Interviewer: The target is a response regulator from Caldithrix sp.: MSTHKVLIVEDDDAFLPLIKLALRDFDFDIDVANGGNSALGKISENEYELVISDYRLPEVHGLDILKAAKQRNQECKAVLITAANADMLNTELENINLLGFIQKPLSPMELRRLVSIAF

The starting nanobody, numbered sequentially like the target, is: EVQLVESGGGLVQAGGSLRLSCAASGFIFSINSLYWYRQAPGKEREWVAAIDSDGFILYADSVKGRFTISRDNSKNTVYLQMNSLKPEDTAVYYCNVGALRPRLFFQNYWGQGTQVTVSS

Predicted complex (target, then binder):
Amino acid sequence: MSTHKVLIVEDDDAFLPLIKLALRDFDFDIDVANGGNSALGKISENEYELVISDYRLPEVHGLDILKAAKQRNQECKAVLITAANADMLNTELENINLLGFIQKPLSPMELRRLVSIAF
Amino acid sequence: EVQLVESGGGLVQAGGSLRLSCAASGFIFSINSLYWYRQAPGKEREWVAAIDSDGFILYADSVKGRFTISRDNSKNTVYLQMNSLKPEDTAVYYCNVGALRPRLFFQNYWGQGTQVTVSS
Repeated sequence: MSTHKVLIVEDDDAFLPLIKLALRDFDFDIDVANGGNSALGKISENEYELVISDYRLPEVHGLDILKAAKQRNQECKAVLITAANADMLNTELENINLLGFIQKPLSPMELRRLVSIAF
Repeated sequence: EVQLVESGGGLVQAGGSLRLSCAASGFIFSINSLYWYRQAPGKEREWVAAIDSDGFILYADSVKGRFTISRDNSKNTVYLQMNSLKPEDTAVYYCNVGALRPRLFFQNYWGQGTQVTVSS
């Protein structure tokens, strides 16, 4: 059974239970970071195949976390979670393998759909 | 444009039942997941139930065993059958879809809501 290492970056534990529920049927080994500095620390010690992160974090922008994860593992995929509407998103994503964005509040089936594309 | 219109709310005694309906348009209903959320006065909007395009279903623990979500793709309608209602189920109930926008962006769309009031 192939296990995939996943990092969830969330500065407020509000969505973590829904993320875990959405992913329960995948064979994932999940690490959780409660902020940007914690996430960068975990990335320095581990290679991740998937990062699910808030787009905006108080210490570090979510994109910088994804770029760091890709530097450790070029095949690392990403999902970004944002409060913003689609028409307010104006970001160039050259250095990440983005699966997609999910607008808050997180709905578990959309996360499952994006993750299932890669896994 | 995405439109969601809830109906079926009302006043009911504790232990009673209600069936909510949500008529949907402006997106391809059959390939999207549909959700029920609720919001009690002074509280955050909370997730209640979900059903995906394949019929996979999830419930919040607080309603599991009492509520049943279902869908009818021929009518573009999602339902919430609510049995064994309790006063703590009193809330505005919202229908929701996370519809795909360009660049793989799932954006939330909401109905106006329907009031459910459960009296003791």

Designer: All structures and outcomes here are model-based predictions, untested by experiment.

Interviewer: Is G98A/R101V/P102R/F106Y, all in CDR3, enhancing, neutral or detrimental for affinity?

Designer: Enhancing, by prediction, so it becomes the running best. Ala98 rests against target Glu110, which glycine only grazes. Arg102 hydrogen-bonds to the backbone of target Ala86, where proline has no steady contact, while Val101 loosens its hold there. Tyr106 keeps phenylalanine's contacts. The new contacts may explain the gain, but no substitution is isolated.

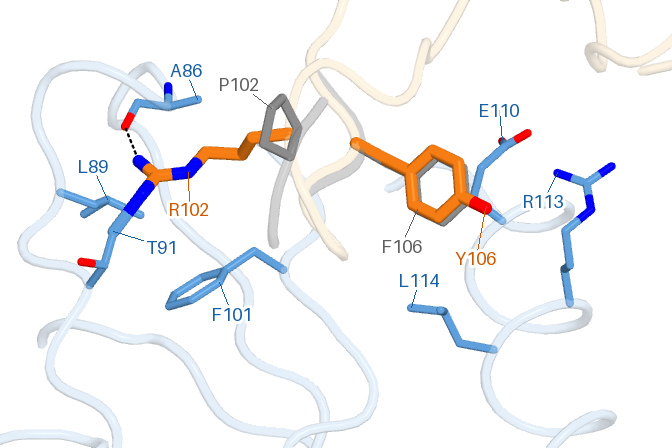
F106Y and P102R near target Ala86, Phe101 and Glu110, with old side chains gray, new ones orange and target residues blue. Dashes in these pictures mark polar contacts in a single prediction; the text follows the consensus of the predictions, so the two can differ.

Interviewer: Is binding stronger or weaker with L104V/Y106K in CDR3?

Designer: Much weaker, as modelled. Both positions keep their backbone hydrogen bonds, and Val104 adds contact with target Leu98. Lys106 forms a salt bridge with target Glu110 but loses the ring's packing against Ile102 and Leu114. A charge seems a poor trade for that hydrophobic cover.

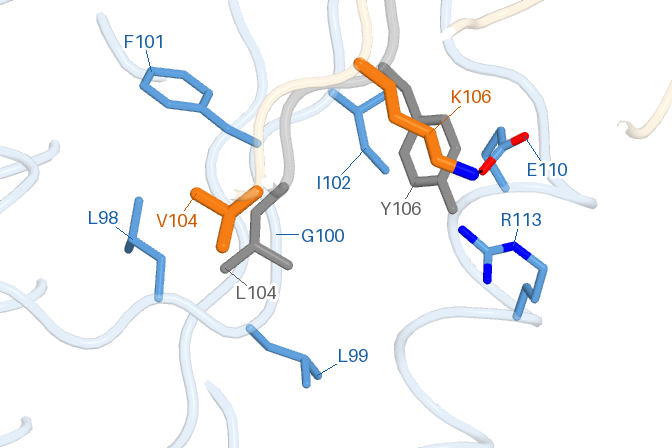
Y106K and L104V near target Leu98, Ile102 and Glu110.

Interviewer: How does Y35W/A98T/V101K/L104V look for binding?

Designer: Poor; predicted binding deteriorates. In CDR1, Trp35 loses tyrosine's hydrogen bonds to target Glu110 and the Met109 backbone, and Thr98 only brushes Glu110. Val104 keeps its backbone bond, and Lys101 gains a salt bridge with target Asp87, but the looser grip on Glu110 may matter more.

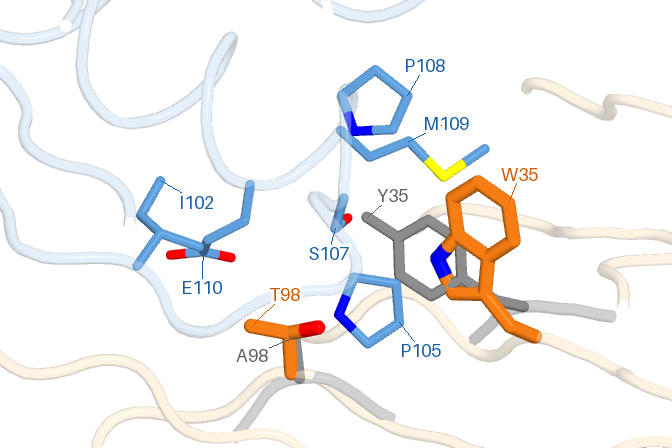
Y35W and A98T near target Ser107, Met109 and Glu110.

Interviewer: Is I51Y/L58D, in CDR2, a gain or a loss?

Designer: Seemingly a large loss in predicted binding. Tyr51 loses isoleucine's faint touch on target Met109. Asp58 pairs with target Arg24 but gives up leucine's packing against Leu21 and Met109, a greasy patch that probably suits a carboxylate badly.

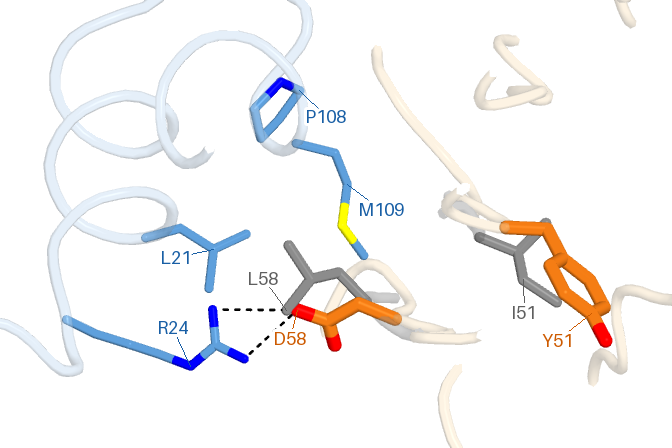
L58D and I51Y near target Leu21, Arg24 and Met109.

Interviewer: How would binding shift with A99L/L104I in CDR3?

Designer: It is predicted to strengthen, and this becomes the running best. Ile104 keeps the backbone bond to target Phe101 and now also packs against it, while binder Phe105 regains contact with target Gln103. A snugger fit is plausible. Leu99, like alanine, has no steady target contact, though it could help indirectly.

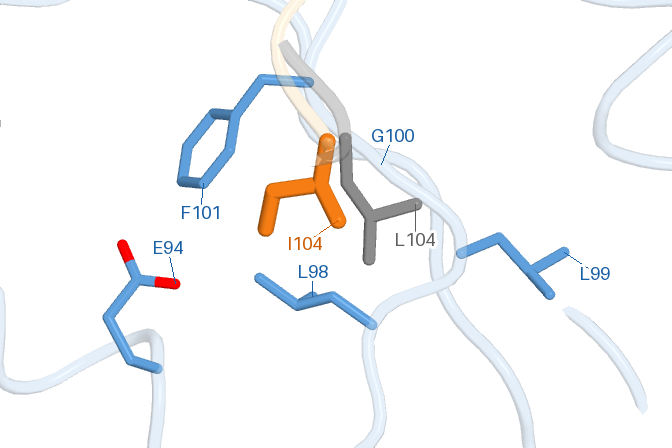
L104I near target Leu99, Gly100 and Phe101.

Interviewer: How would you classify S53T/L58E/I104N/F105W?

Designer: Detrimental to predicted affinity. Position 53, in CDR2, stays clear of the target. Glu58 trades target Met109 for a salt bridge with Arg24. Asn104 swaps packing on target Phe101 for Gly100 and a hydrogen bond to the Leu98 backbone, and Trp105 loses target Gln103. Again, added polar bonds apparently fail to repay lost packing.

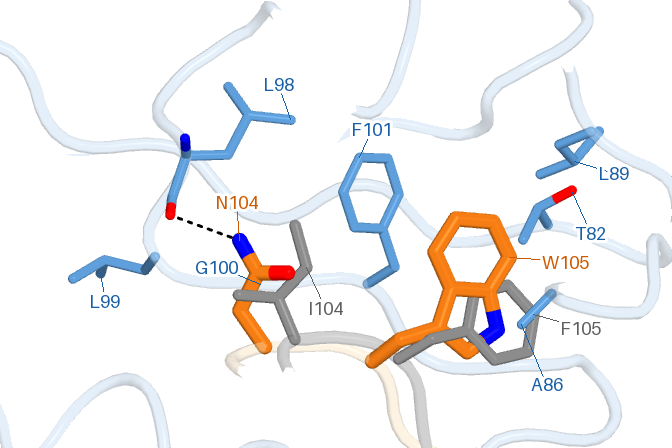
F105W and I104N near target Ala86, Leu98 and Phe101.

Interviewer: Stronger or weaker with A98I alone?

Designer: Far weaker, in the prediction. Isoleucine meets target Glu110 just as alanine does, but binder Ser33 loses target Met109, and binder Tyr35 loses Pro108 and its bond to the Met109 backbone while finding other hydrogen bonds. The extra bulk probably displaces CDR1.

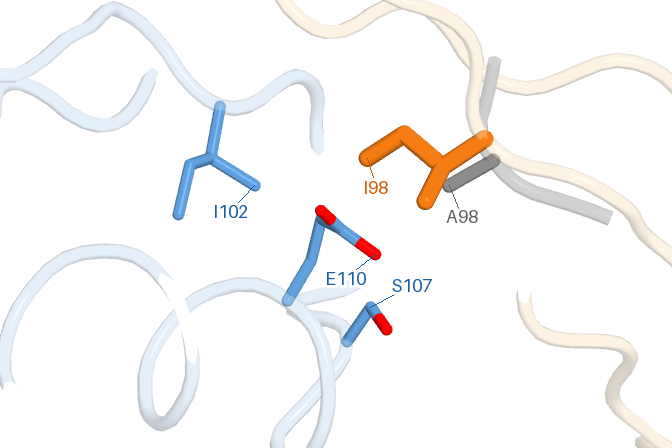
A98I near target Ile102, Ser107 and Glu110.

Interviewer: How does A98F look?

Designer: Very poor; computed binding drops sharply. The ring reaches target Ile102 and Ser107 as well as Glu110, yet binder Asn108 loses hydrogen bonds to the backbone of target Gln103 and Pro105, and Tyr35 again leaves Pro108. Touching more of the target seems to come at the neighbours' expense.

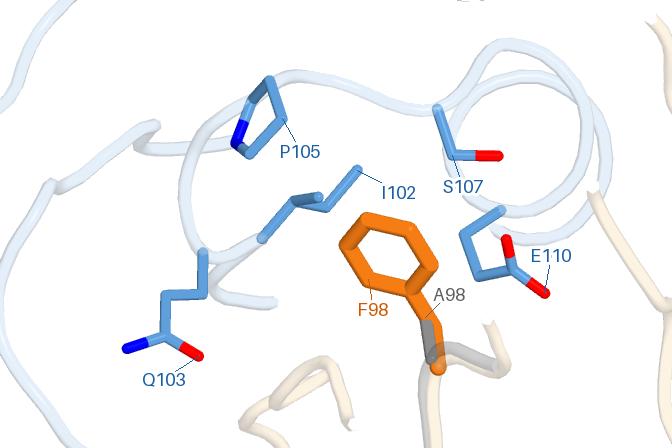
A98F near target Ile102, Ser107 and Glu110.

Interviewer: Gain or loss for S33D/L58M?

Designer: A large predicted loss. Met58 keeps leucine's contacts and adds target Pro108. Asp33, in CDR1, exchanges a hydrogen bond to target Glu110 for a salt bridge with Arg113, and binder Tyr35 loses its bonds to Glu110 and Met109. Placing an acid near Glu110 may be the trouble.

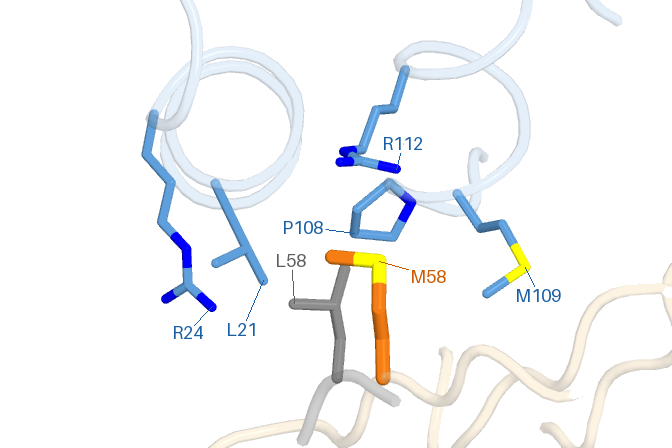
L58M near target Leu21, Pro108 and Met109.

Interviewer: How would binding shift with Y35K?

Designer: It is expected to strengthen, making this the running best. Lysine gives up tyrosine's contacts with target Pro108 and Met109, keeps Ser107, and forms a salt bridge with Glu110 in place of a hydrogen bond. In the framework, Tyr37 gains bonds to the backbone of target Pro105 and Ser107, and Trp47 reaches Ser107. This substitution alone earns the gain, probably through charge pairing and a closer framework fit.

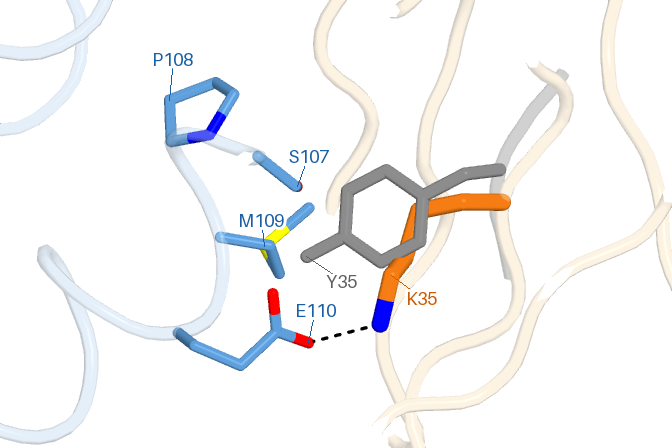
Y35K near target Ser107, Met109 and Glu110.

Interviewer: Is S33G/K35N/F105I/Q107H enhancing, neutral or detrimental?

Designer: Detrimental, as computed. Gly33, like serine, only skims the target. Asn35 bonds to target Ser107 but forfeits the Glu110 salt bridge. Phe105 nestles among target Thr82, Asn85, Ala86, Leu89, Phe101 and Gln103, of which isoleucine keeps only Leu89. His107 drops glutamine's bond to the Ala86 backbone. Any of these losses could contribute.

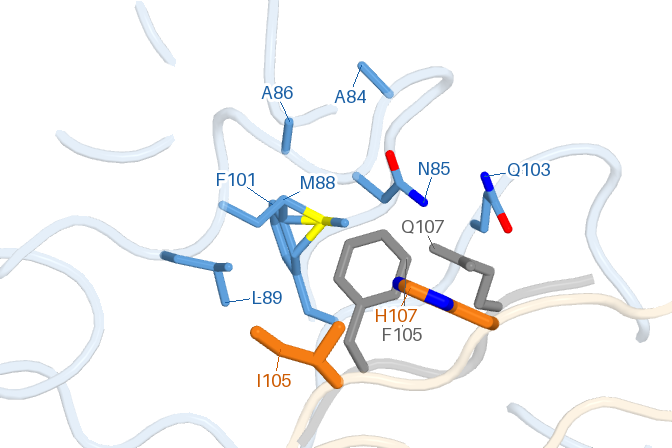
F105I and Q107H near target Asn85, Ala86 and Leu89.

Interviewer: Stronger or weaker with Y106F/N108D in CDR3?

Designer: Much weaker, by prediction. Phe106 loses target Ile102 and a backbone bond to Gln103. Asp108 lacks asparagine's amide donor, so it loses the side-chain bonds to the backbone of target Gln103 and Lys104. I suspect the aspartate, since phenylalanine makes tyrosine's contacts in the starting design.

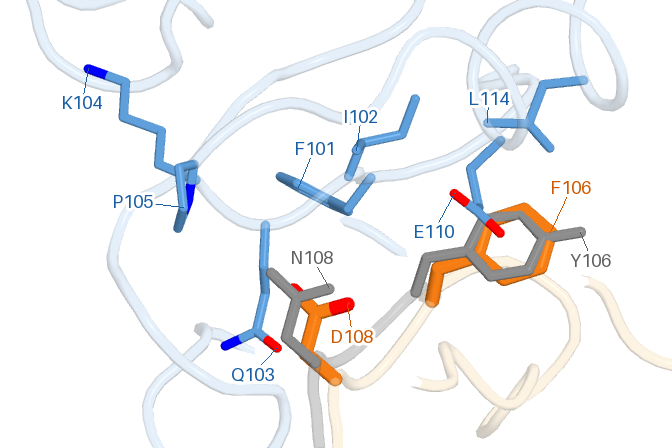
Y106F and N108D near target Ile102, Gln103 and Lys104.

Interviewer: How does A50E/L58R/A98L/F105W look?

Designer: Very poor for predicted binding, with no reliable placement on the target, so new contacts are unknown. In the running best, CDR2's Ala50 and Leu58 both lie against target Met109. Charging them, while enlarging Ala98 and Phe105, plausibly spoils the fit.

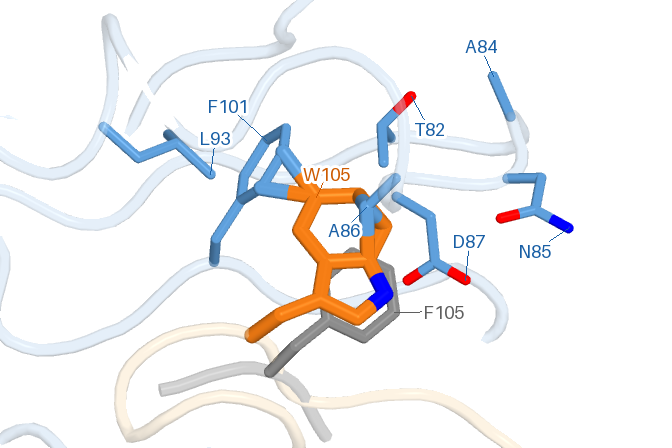
F105W near target Thr82, Ala86 and Phe101.

Interviewer: Is F56Y/N108W a gain or a loss?

Designer: Seemingly a heavy loss in modelled affinity. Tyr56, in CDR2, keeps target Met109 and Arg112 and adds a hydrogen bond to Asp25. Trp108 lies against target Gln103, Lys104 and Pro105 but makes none of asparagine's hydrogen bonds, which looks the likelier cause.

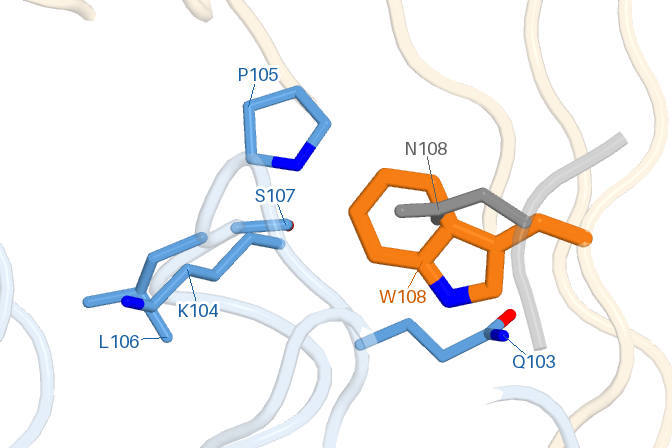
N108W near target Gln103, Lys104 and Pro105.

Interviewer: How would binding shift with Y106W/N108S?

Designer: The prediction is that it weakens. Trp106 retains its backbone bonds and target Leu114 but loses Ile102 and Glu110. Ser108 keeps only its main-chain bond to target Gln103, and is perhaps too short to replace asparagine's side-chain bonds.

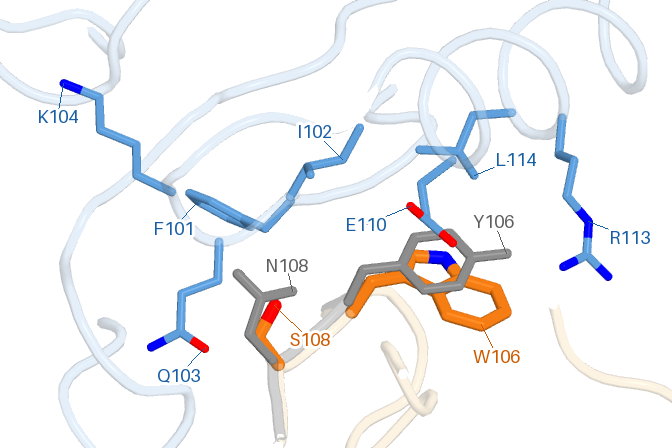
Y106W and N108S near target Ile102, Gln103 and Leu114.

Interviewer: How would you classify D52R/L58F/R102H/Y106R?

Designer: Strongly detrimental to predicted affinity, and the model cannot settle on a binding position. The substitutions replace Asp52 and Leu58 on target Met109, Arg102 at the Ala86 and Leu89 backbone, and Tyr106 on Ile102 and Leu114. Without new contacts to compare, the cause stays open.

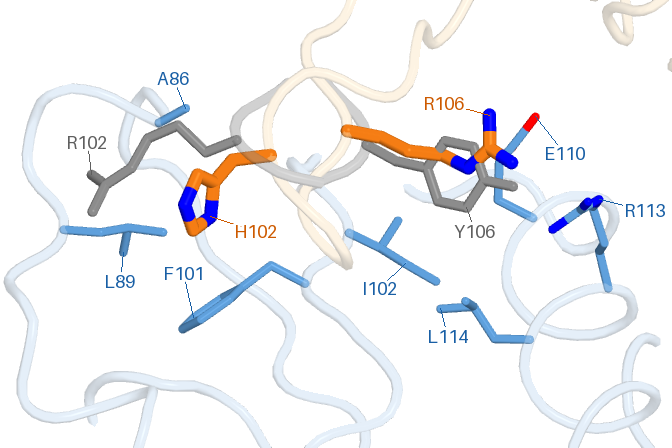
Y106R and R102H, laid onto the earlier design's pose, near target Ala86, Ile102 and Leu114.

Interviewer: Stronger or weaker with A50K/L58Y/Y59F/R102W?

Designer: Far weaker, as predicted, again without a trustworthy complex. CDR2's Tyr59 only grazes target Leu21, so the other sites are likelier suspects. Lys50 and Tyr58 may crowd target Met109, and tryptophan may not reproduce Arg102's hydrogen bonds.

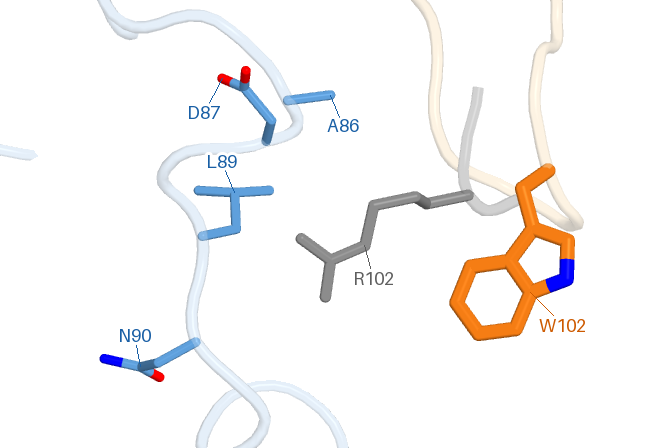
R102W, laid onto the earlier design's pose, near target Ala86, Asp87 and Leu89.

Interviewer: Which design is best overall?

Designer: The mutant carrying Y35K/G98A/A99L/R101V/P102R/L104I/F106Y, predicted to bind far better than the start, with a confidently modelled interface: EVQLVESGGGLVQAGGSLRLSCAASGFIFSINSLKWYRQAPGKEREWVAAIDSDGFILYADSVKGRFTISRDNSKNTVYLQMNSLKPEDTAVYYCNVALLVRRIFYQNYWGQGTQVTVSS

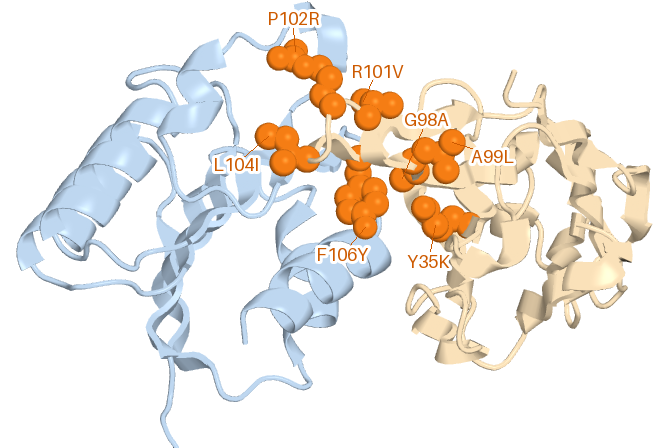
The whole final complex, with the target pale blue, the binder pale orange and side chains differing from the start as orange spheres.

Interviewer: What does this target want from a binder?

Designer: The predictions favor a CDR3 whose backbone pairs with the target strand at Phe101 and Gln103. It carries isoleucine at 104, phenylalanine at 105 and tyrosine at 106 for packing, with Arg102 and Asn108 donating hydrogen bonds to the target backbone. Around target Glu110, they favor lysine at 35 and a small alanine at 98. Binder Ala50, Phe56 and Leu58 cover target Met109, while framework Tyr37, Trp47 and Trp110 hold the stretch from Pro105 to Pro108.

They disfavor bulk at 98, charges at 50, 58 or 106, an acid at 33, and replacing Asn108. Only the substitutions at 35 and 98 are ever seen alone, so the other preferences are inferred from combinations. A salt bridge appears useful when the surrounding fit accommodates it, and costly when it displaces hydrophobic packing at 58 or 106.